# Replacing residues in a nanobody against an Enterobacter HEAT repeat protein

The surface covered by this nanobody was a patch of helices and adjoining loop residues on a HEAT repeat domain-containing protein from Enterobacter. It mixed hydrophobic side chains with charged ones, including several arginines. All structures and outcomes here were computed by a prediction model, not measured, and real binding may differ.

The target, possibly a single domain of the protein: MEILMEHDVVTRLIELTRKSDNRIAVSAIYALGEGAPTTREVIARLLELTNKADPELAAASASALGRIFRRR

The starting nanobody: EVQLLESGGGLVQPGGSLRLSCAASGRTDDILLMGWFRQAPGKGREFVATIVWSNGIPYYGDSVKGRFTISRDNSKNTAYLQMNSLRAEDTAVYYCAALVDDDPDDEYEEPDQYWGQGTQVTVSS

Predicted starting complex, target first:
């Protein structure tokens, strides 16, 4: 079975995606894409981020969603 | 439930182009992602590309980046895969897939994934 993050780690990463420092937010987004379970809460947050005005966060979030889809 | 219908496969010479289509029907308002996978004989299924359904942002597998373009037409509920500069190693059955939010009340369940029937792409001289 592939390694899935514990829920507490997922919750923390989602919180980090809200930080104003893009380096922190992008890193958290990529971490979600690499290892988060494909749950509605993860997908909903990443989808929300793809609609943000900041193109860097939107691009990172689309990449993370693609990685999640790829792992399925 | 969502149904996916693929079309556009065929035989093409190396260097050629094909465009695949995947028409979605049913609960299409709930589609989160659409994408393409492929499976060559004797190999596992390989990710090709995905597109965020609401805004059209794409993501590509490394083997096809720069050669393939995924797009969508929301008015027709259809995803497209434009395949350029085709090579023998692109020969595979190509499957459309969709990630669909069938039960939004269960935040800890995974969304359902639906698959098309597959369309054969053969690149041969």
């Amino acid at each position: 079975m592939e390694i899935l993050m514990e829920h507490d780690v997922v919750t923390r990463l989602i919180e980090l995606t809200r930080k104003s420092d893009n380096r922190i937010a992008v890193s958290a987004i990529y971490a979600l894409g690499e290892g988060a379970p494909t749950t509605r809460e993860v997908i909903a947050r990443l989808l929300e981020l793809t609609n943000k005005a900041d193109p860097e966060l939107a691009a990172a979030s689309a990449s993370a969603l693609g990685r999640i889809f790829r792992r399925r | 439930e969502v149904q996916l219908l693929e079309s556009g496969g065929g035989l093409v010479q190396p260097g050629g182009s094909l465009r695949l289509s995947c028409a979605a029907s049913g609960r299409t308002d709930d589609i989160l992602l659409m994408g393409w996978f492929r499976q060559a004989p004797g190999k596992g299924r390989e990710f090709v590309a995905t597109i965020v359904w609401s805004n059209g942002i794409p993501y590509y597998g490394d083997s096809v980046k720069g050669r393939f373009t995924i797009s969508r037409d929301n008015s027709k509920n259809t995803a497209y895969l434009q395949m350029n500069s085709l090579r023998a190693e692109d020969t595979a059955v190509y499957y459309c897939a969709a990630l669909v939010d069938d039960d939004p009340d269960d935040e800890y369940e995974e969304p359902d994934q639906y698959w098309g029937q597959g369309t054969q792409v053969t690149v041969s001289s």

Numbering runs sequentially along each chain and follows no antibody scheme. At the start, binder residues L33, F37, T50, A97 and Q113 gathered around target F69. The binder's CDR2 loop lay against target T50, S63 and G66, while its long, acidic CDR3 loop reached target R40 and R72. Each variant was made from the working design, meaning the best so far, and compared with it.

## D to G at position 102 and D to E at position 106

Under these two CDR3 replacements, predicted affinity held steady. Both aspartates had only grazed target R40. G102 gained a backbone hydrogen bond to it, while E106 remained peripheral. Nearby, binder P111 came against target T38, but binder E110 lost its hydrogen bond to that threonine. The gains and the loss may have cancelled, and the starting sequence remained the working design.

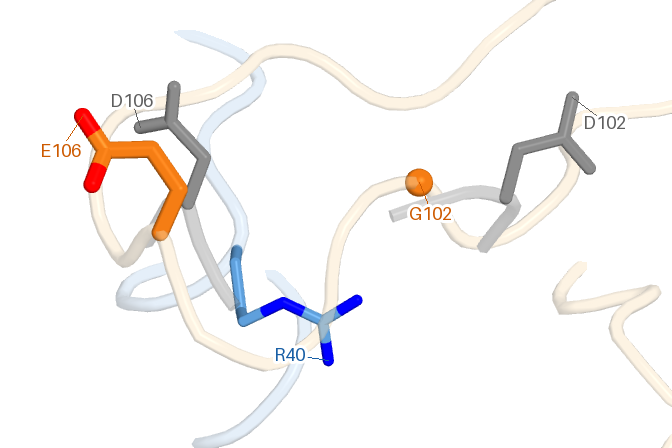
D to G at position 102 and D to E at position 106 beside target R40, with old side chains gray, new ones orange and target residues blue. These views use one predicted model apiece and draw its polar contacts as dashes; the text goes by what most predictions agree on, which may be fewer bonds.

## A to L at position 98

The change was A to L at position 98 in CDR3, and the modelled hold on the target was looser. The alanine had scarcely touched target F69. With leucine, the model could not place the binder reliably, leaving no new contacts to inspect. The extra bulk may have disturbed the base of the loop, and alanine was retained.

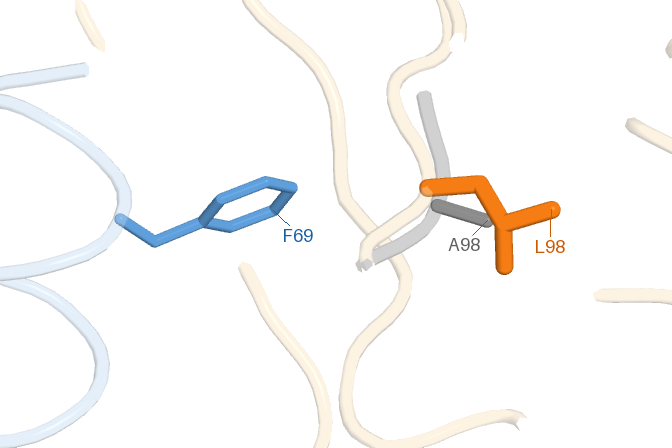
A to L at position 98, shown with target F69.

## G to R at position 35 and D to V at position 102

When these replacements were made, predicted binding went down. G35 in CDR1 had been at the edge of contact with target F69, as had D102 with target R40. No dependable arrangement of the complex emerged. A long, charged arginine seemed a poor fit beside a hydrophobic ring, although the valine could also have contributed. Neither was kept.

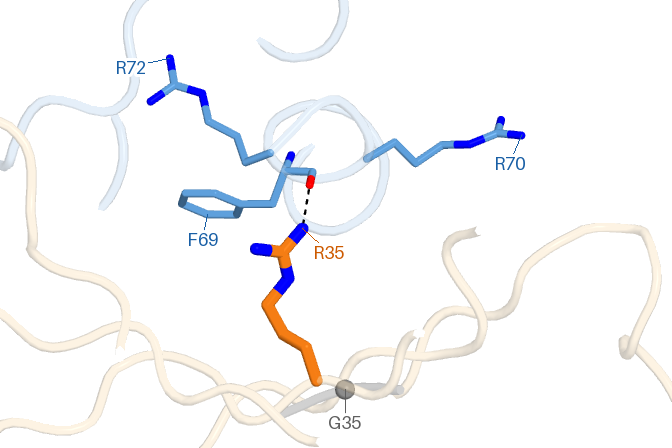
G to R at position 35, shown with target F69, R70 and R72.

## L to F at position 99 and P to D at position 104

With this CDR3 pair, computed binding weakened. L99 had rested against target R72, and P104 had brushed target R40. The variant's position on the target was uncertain, so contacts offered no explanation. Phenylalanine needs more room than leucine, and removing proline frees the backbone, so either might have reshaped the loop. Both were dropped.

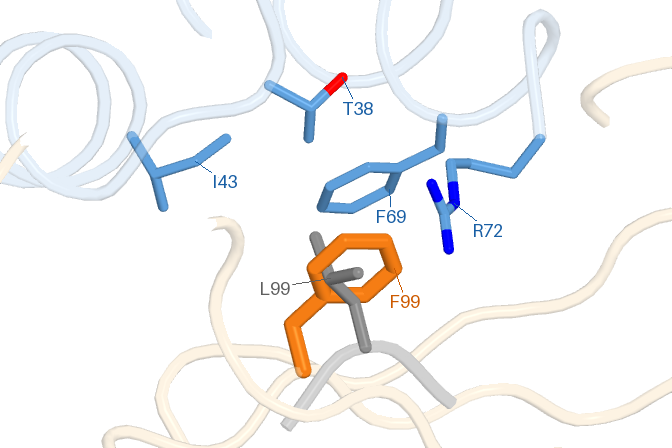
L to F at position 99, shown with target T38, I43, F69 and R72.

## Y to F at position 59

Set against the working design, this CDR2 variant matched it in predicted binding. Phenylalanine lay against target S63 and G66 just as tyrosine had. Small residues on a helix leave a shallow surface that an aromatic ring can cover, and the hydroxyl apparently added little at this stage. Tyrosine stayed.

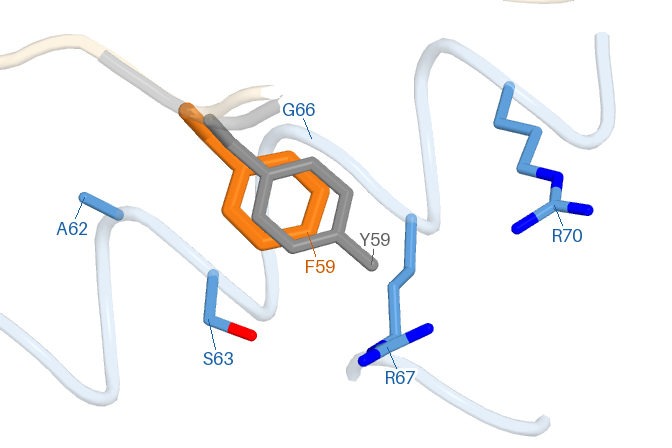
Y to F at position 59, shown with target A62, S63, G66, R67 and R70.

## L to F at position 33 and M to F at position 34

Introduced into the working design, these CDR1 replacements produced a loss in predicted binding. L33 had nestled against target L65 and F69, whereas M34 had hardly reached F69. The model found no convincing placement for the variant. Two adjacent rings may have crowded the interface or the nanobody's own core, and the pair was discarded.

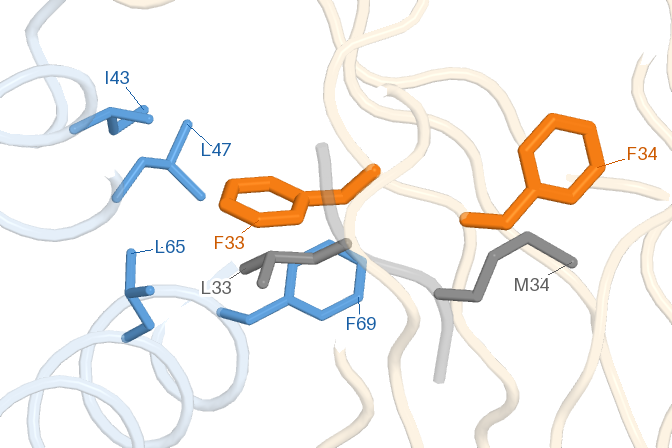
L to F at position 33 and M to F at position 34, shown with target I43, L47, L65 and F69.

## N to Y at position 55 and Y to V at position 108

Under these replacements, expected affinity fell. N55 in CDR2 had hydrogen-bonded to both the side chain and backbone of target T50, and Y108 in CDR3 had leaned on target H7. The new complex was too uncertain to interpret. Losing either the compact amide or the broad ring could have mattered, and both original residues stayed.

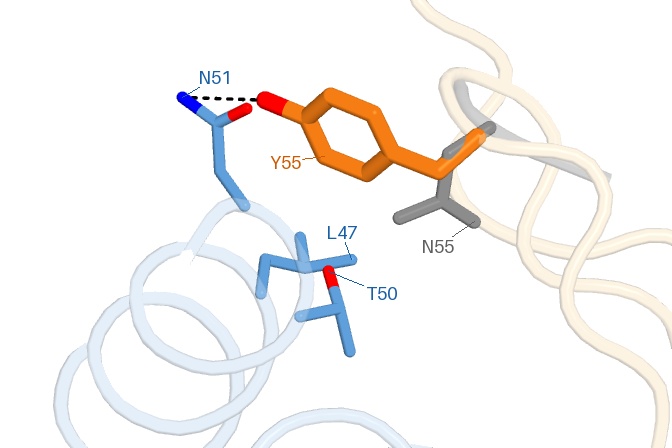
N to Y at position 55, shown with target L47, T50 and N51.

## G to D at position 35

Here the change was G to D at position 35 alone, and the predicted hold loosened. Glycine had made only glancing contact with target F69, and the aspartate variant could not be positioned with confidence. Together with the earlier arginine variant, this suggested little tolerance for bulk or charge here, without distinguishing the two. Glycine remained.

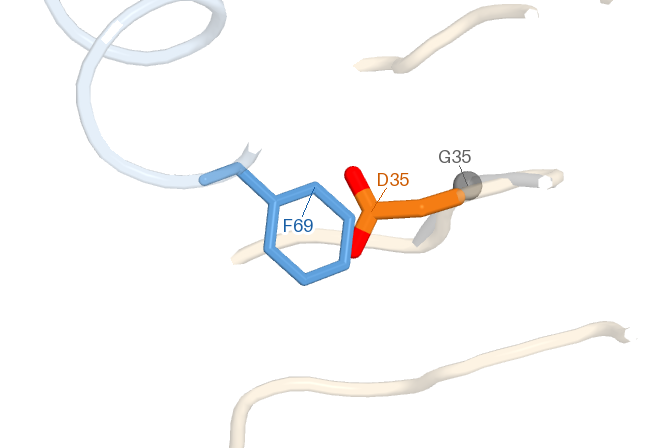
G to D at position 35 near target F69, with the variant laid onto the working design's pose.

## D to S at position 105

When serine replaced this CDR3 aspartate, predicted binding went up. Neither residue made steady contact with the target, so the contacts did not explain the gain. Removing a charge may have eased repulsion within a very acidic loop. This variant became the working design.

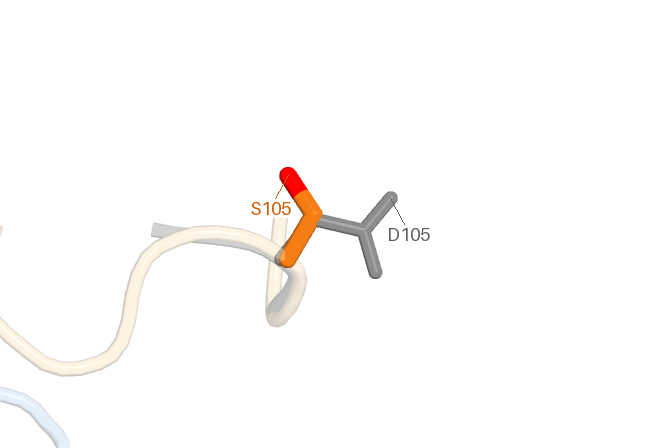
D to S at position 105, with no target residue close enough to be drawn.

## Q to D at position 113

With Q to D at position 113, modelled binding improved. This CDR3 glutamine had touched target F69 and R72 and hydrogen-bonded to the latter. Aspartate exchanged those contacts for a salt bridge with R72. Meanwhile, binder L99 reached target F69, and binder D106 gained a backbone hydrogen bond to target R40. Pairing a negative charge with the arginine probably helped, and D113 was carried forward.

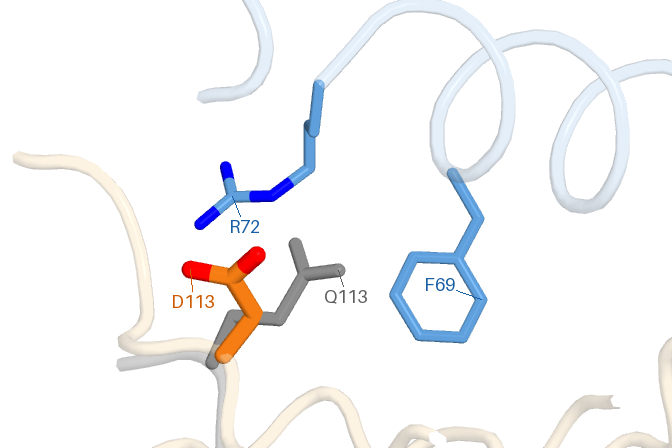
Q to D at position 113, shown with target F69 and R72.

## V to I at position 52 and E to P at position 107

Compared with the working design, this pair came out ahead in predicted binding. V52 in CDR2 had only skimmed the target, but isoleucine, one carbon larger, settled against target T50, A62 and L65. In CDR3, proline preserved the backbone hydrogen bonds with target R40 and E41 while removing a negative charge close to E41.

Packing also shifted elsewhere: binder F47 met target F69 as binder A97 left it, and binder L33 lost target L65. Better filling, less repulsion or both could have explained the gain. Both replacements entered the working design.

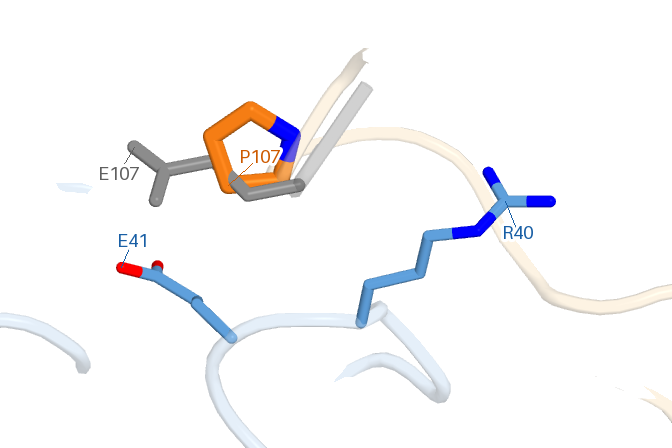
E to P at position 107, shown with target R40 and E41.

## L to V at position 33

The change was L to V at position 33, and the computed grip was looser. Valine still touched target F69, but binder F47 no longer did. The shorter, branched side chain may have altered how its neighbours fitted around that ring. Leucine was retained.

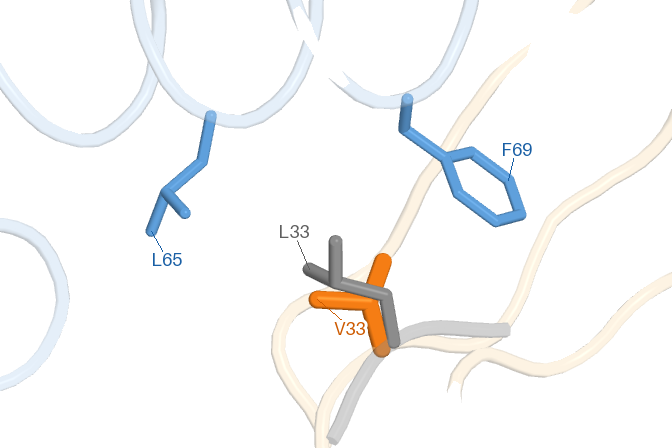
L to V at position 33, shown with target L65 and F69.

## D to G at position 103 and E to G at position 109

When both CDR3 acids became glycine, expected binding rose. Position 103 gave up its backbone hydrogen bond to target R40, while position 109 kept its own. Binder P104 and D106 made backbone hydrogen bonds to R40 that the working design then lacked, and binder L99 reached target T38, though some packing against target F69 and R72 was lost. Glycine's flexibility may have let the loop wrap R40 more comfortably. The pair was adopted, with their separate contributions unknown.

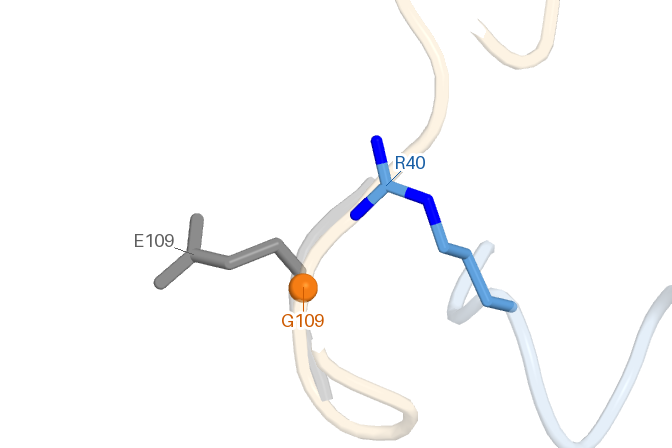
E to G at position 109, shown with target R40.

## L to Y at position 33 and D to I at position 106

With these replacements, predicted binding weakened sharply. Tyrosine kept the contact with target F69, added one with target L65 and hydrogen-bonded to the L65 backbone. However, position 106 lost its backbone hydrogen bond to target R40, as did binder E110, and binder Y59 and L99 each lost some packing. The ring may have displaced the binder, or isoleucine may have unsettled CDR3. Added contacts at one position were a poor guide to the whole, and neither replacement was kept.

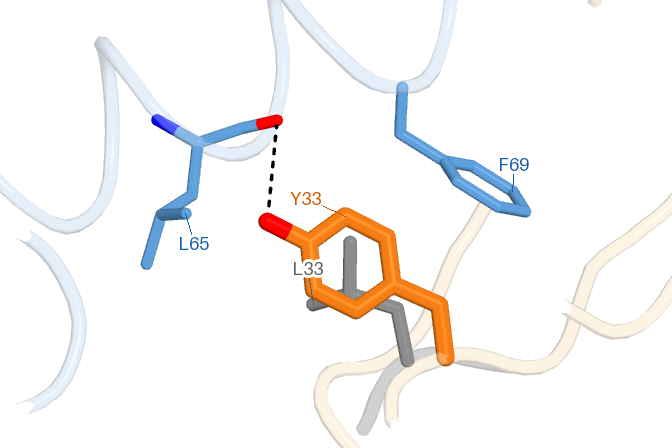
L to Y at position 33, shown with target L65 and F69.

## T to Q at position 50 and A to F at position 98

Against the working design, this variant fell short in modelled binding. Binder T50 in CDR2 had contacted target F69. Glutamine kept that contact, reached target L65 and hydrogen-bonded to the backbone of target G66. F98, like alanine, hardly touched F69. Elsewhere, some packing was gained, but binder I57 left target A62 and binder Y59 lost target R67 and R70. Those losses may have outweighed the gains, and the pair was set aside.

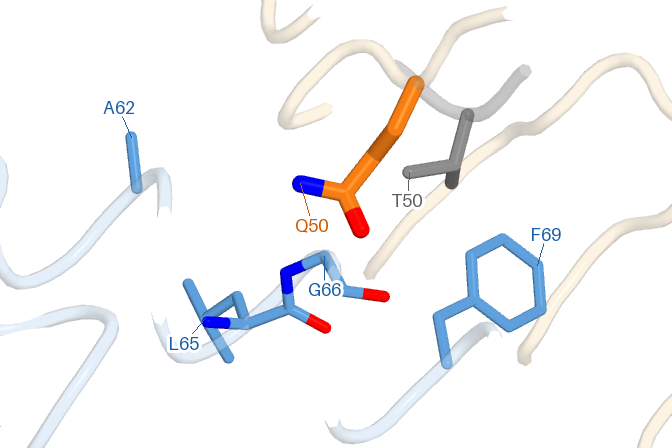
T to Q at position 50, shown with target A62, L65, G66 and F69.

## Y to D at position 59 and G to M at position 109

Introduced together, these replacements produced a large loss in predicted binding. By now Y59 covered target S63, G66 and R67 and hydrogen-bonded to target R70. Aspartate offered only a salt bridge with R70. M109 preserved its backbone bond with target R40, although binder D106 lost its own. Since phenylalanine had been tolerated at position 59, removing the ring was a plausible cause, but methionine could not be excluded. The working design stayed unchanged.

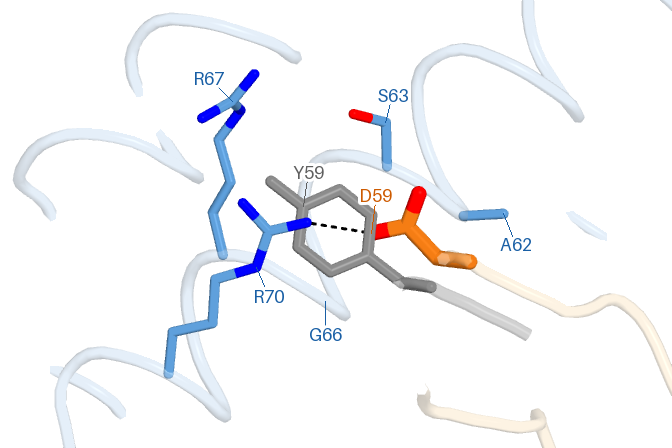
Y to D at position 59, shown with target A62, S63, G66, R67 and R70.

## The resulting design

The best design overall: EVQLLESGGGLVQPGGSLRLSCAASGRTDDILLMGWFRQAPGKGREFVATIIWSNGIPYYGDSVKGRFTISRDNSKNTAYLQMNSLRAEDTAVYYCAALVDDGPSDPYGEPDDYWGQGTQVTVSS

It carried V to I at position 52, D to G at 103, D to S at 105, E to P at 107, E to G at 109 and Q to D at 113. Its predicted binding was far better than that of the starting nanobody, with moderate confidence in the modelled interface.

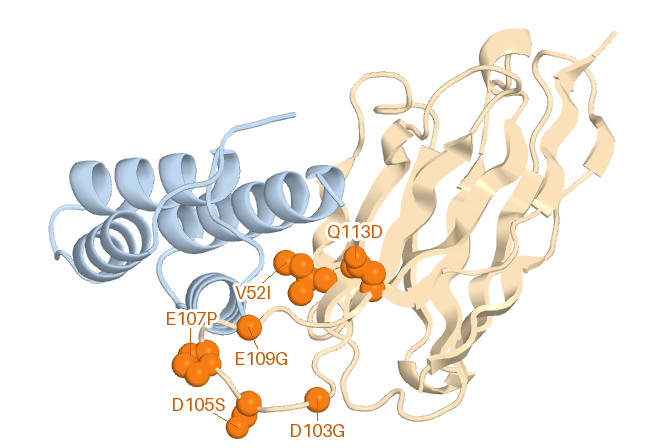
The whole final complex, with the target pale blue, the binder pale orange and side chains that differ from the start as orange spheres.

## What this target wants from a binder

The predictions favored a close fit around target F69, supplied by binder L33, F37, T50 and L99. Along the same helix, they favored hydrophobic isoleucines at binder positions 52 and 57 and an aromatic ring at 59. At the edges, binder N55 offered an amide to target T50, and binder Y108 a ring to target H7.

They also favored selective placement of negative charge. Binder D101 paired with target R40, and binder E110 and D113 with target R72. Much of the intervening loop held R40 through its backbone, and variants trading acids for glycine, serine or proline at 103, 105, 107 and 109 were predicted to bind better.

The predictions argued against aspartate at binder position 35, leucine at 98 and valine at 33. Less certainly, because the replacements came in pairs, they disfavored rings at 33, a hydrophobic residue at 106 and loss of the ring at 59, even in exchange for a salt bridge.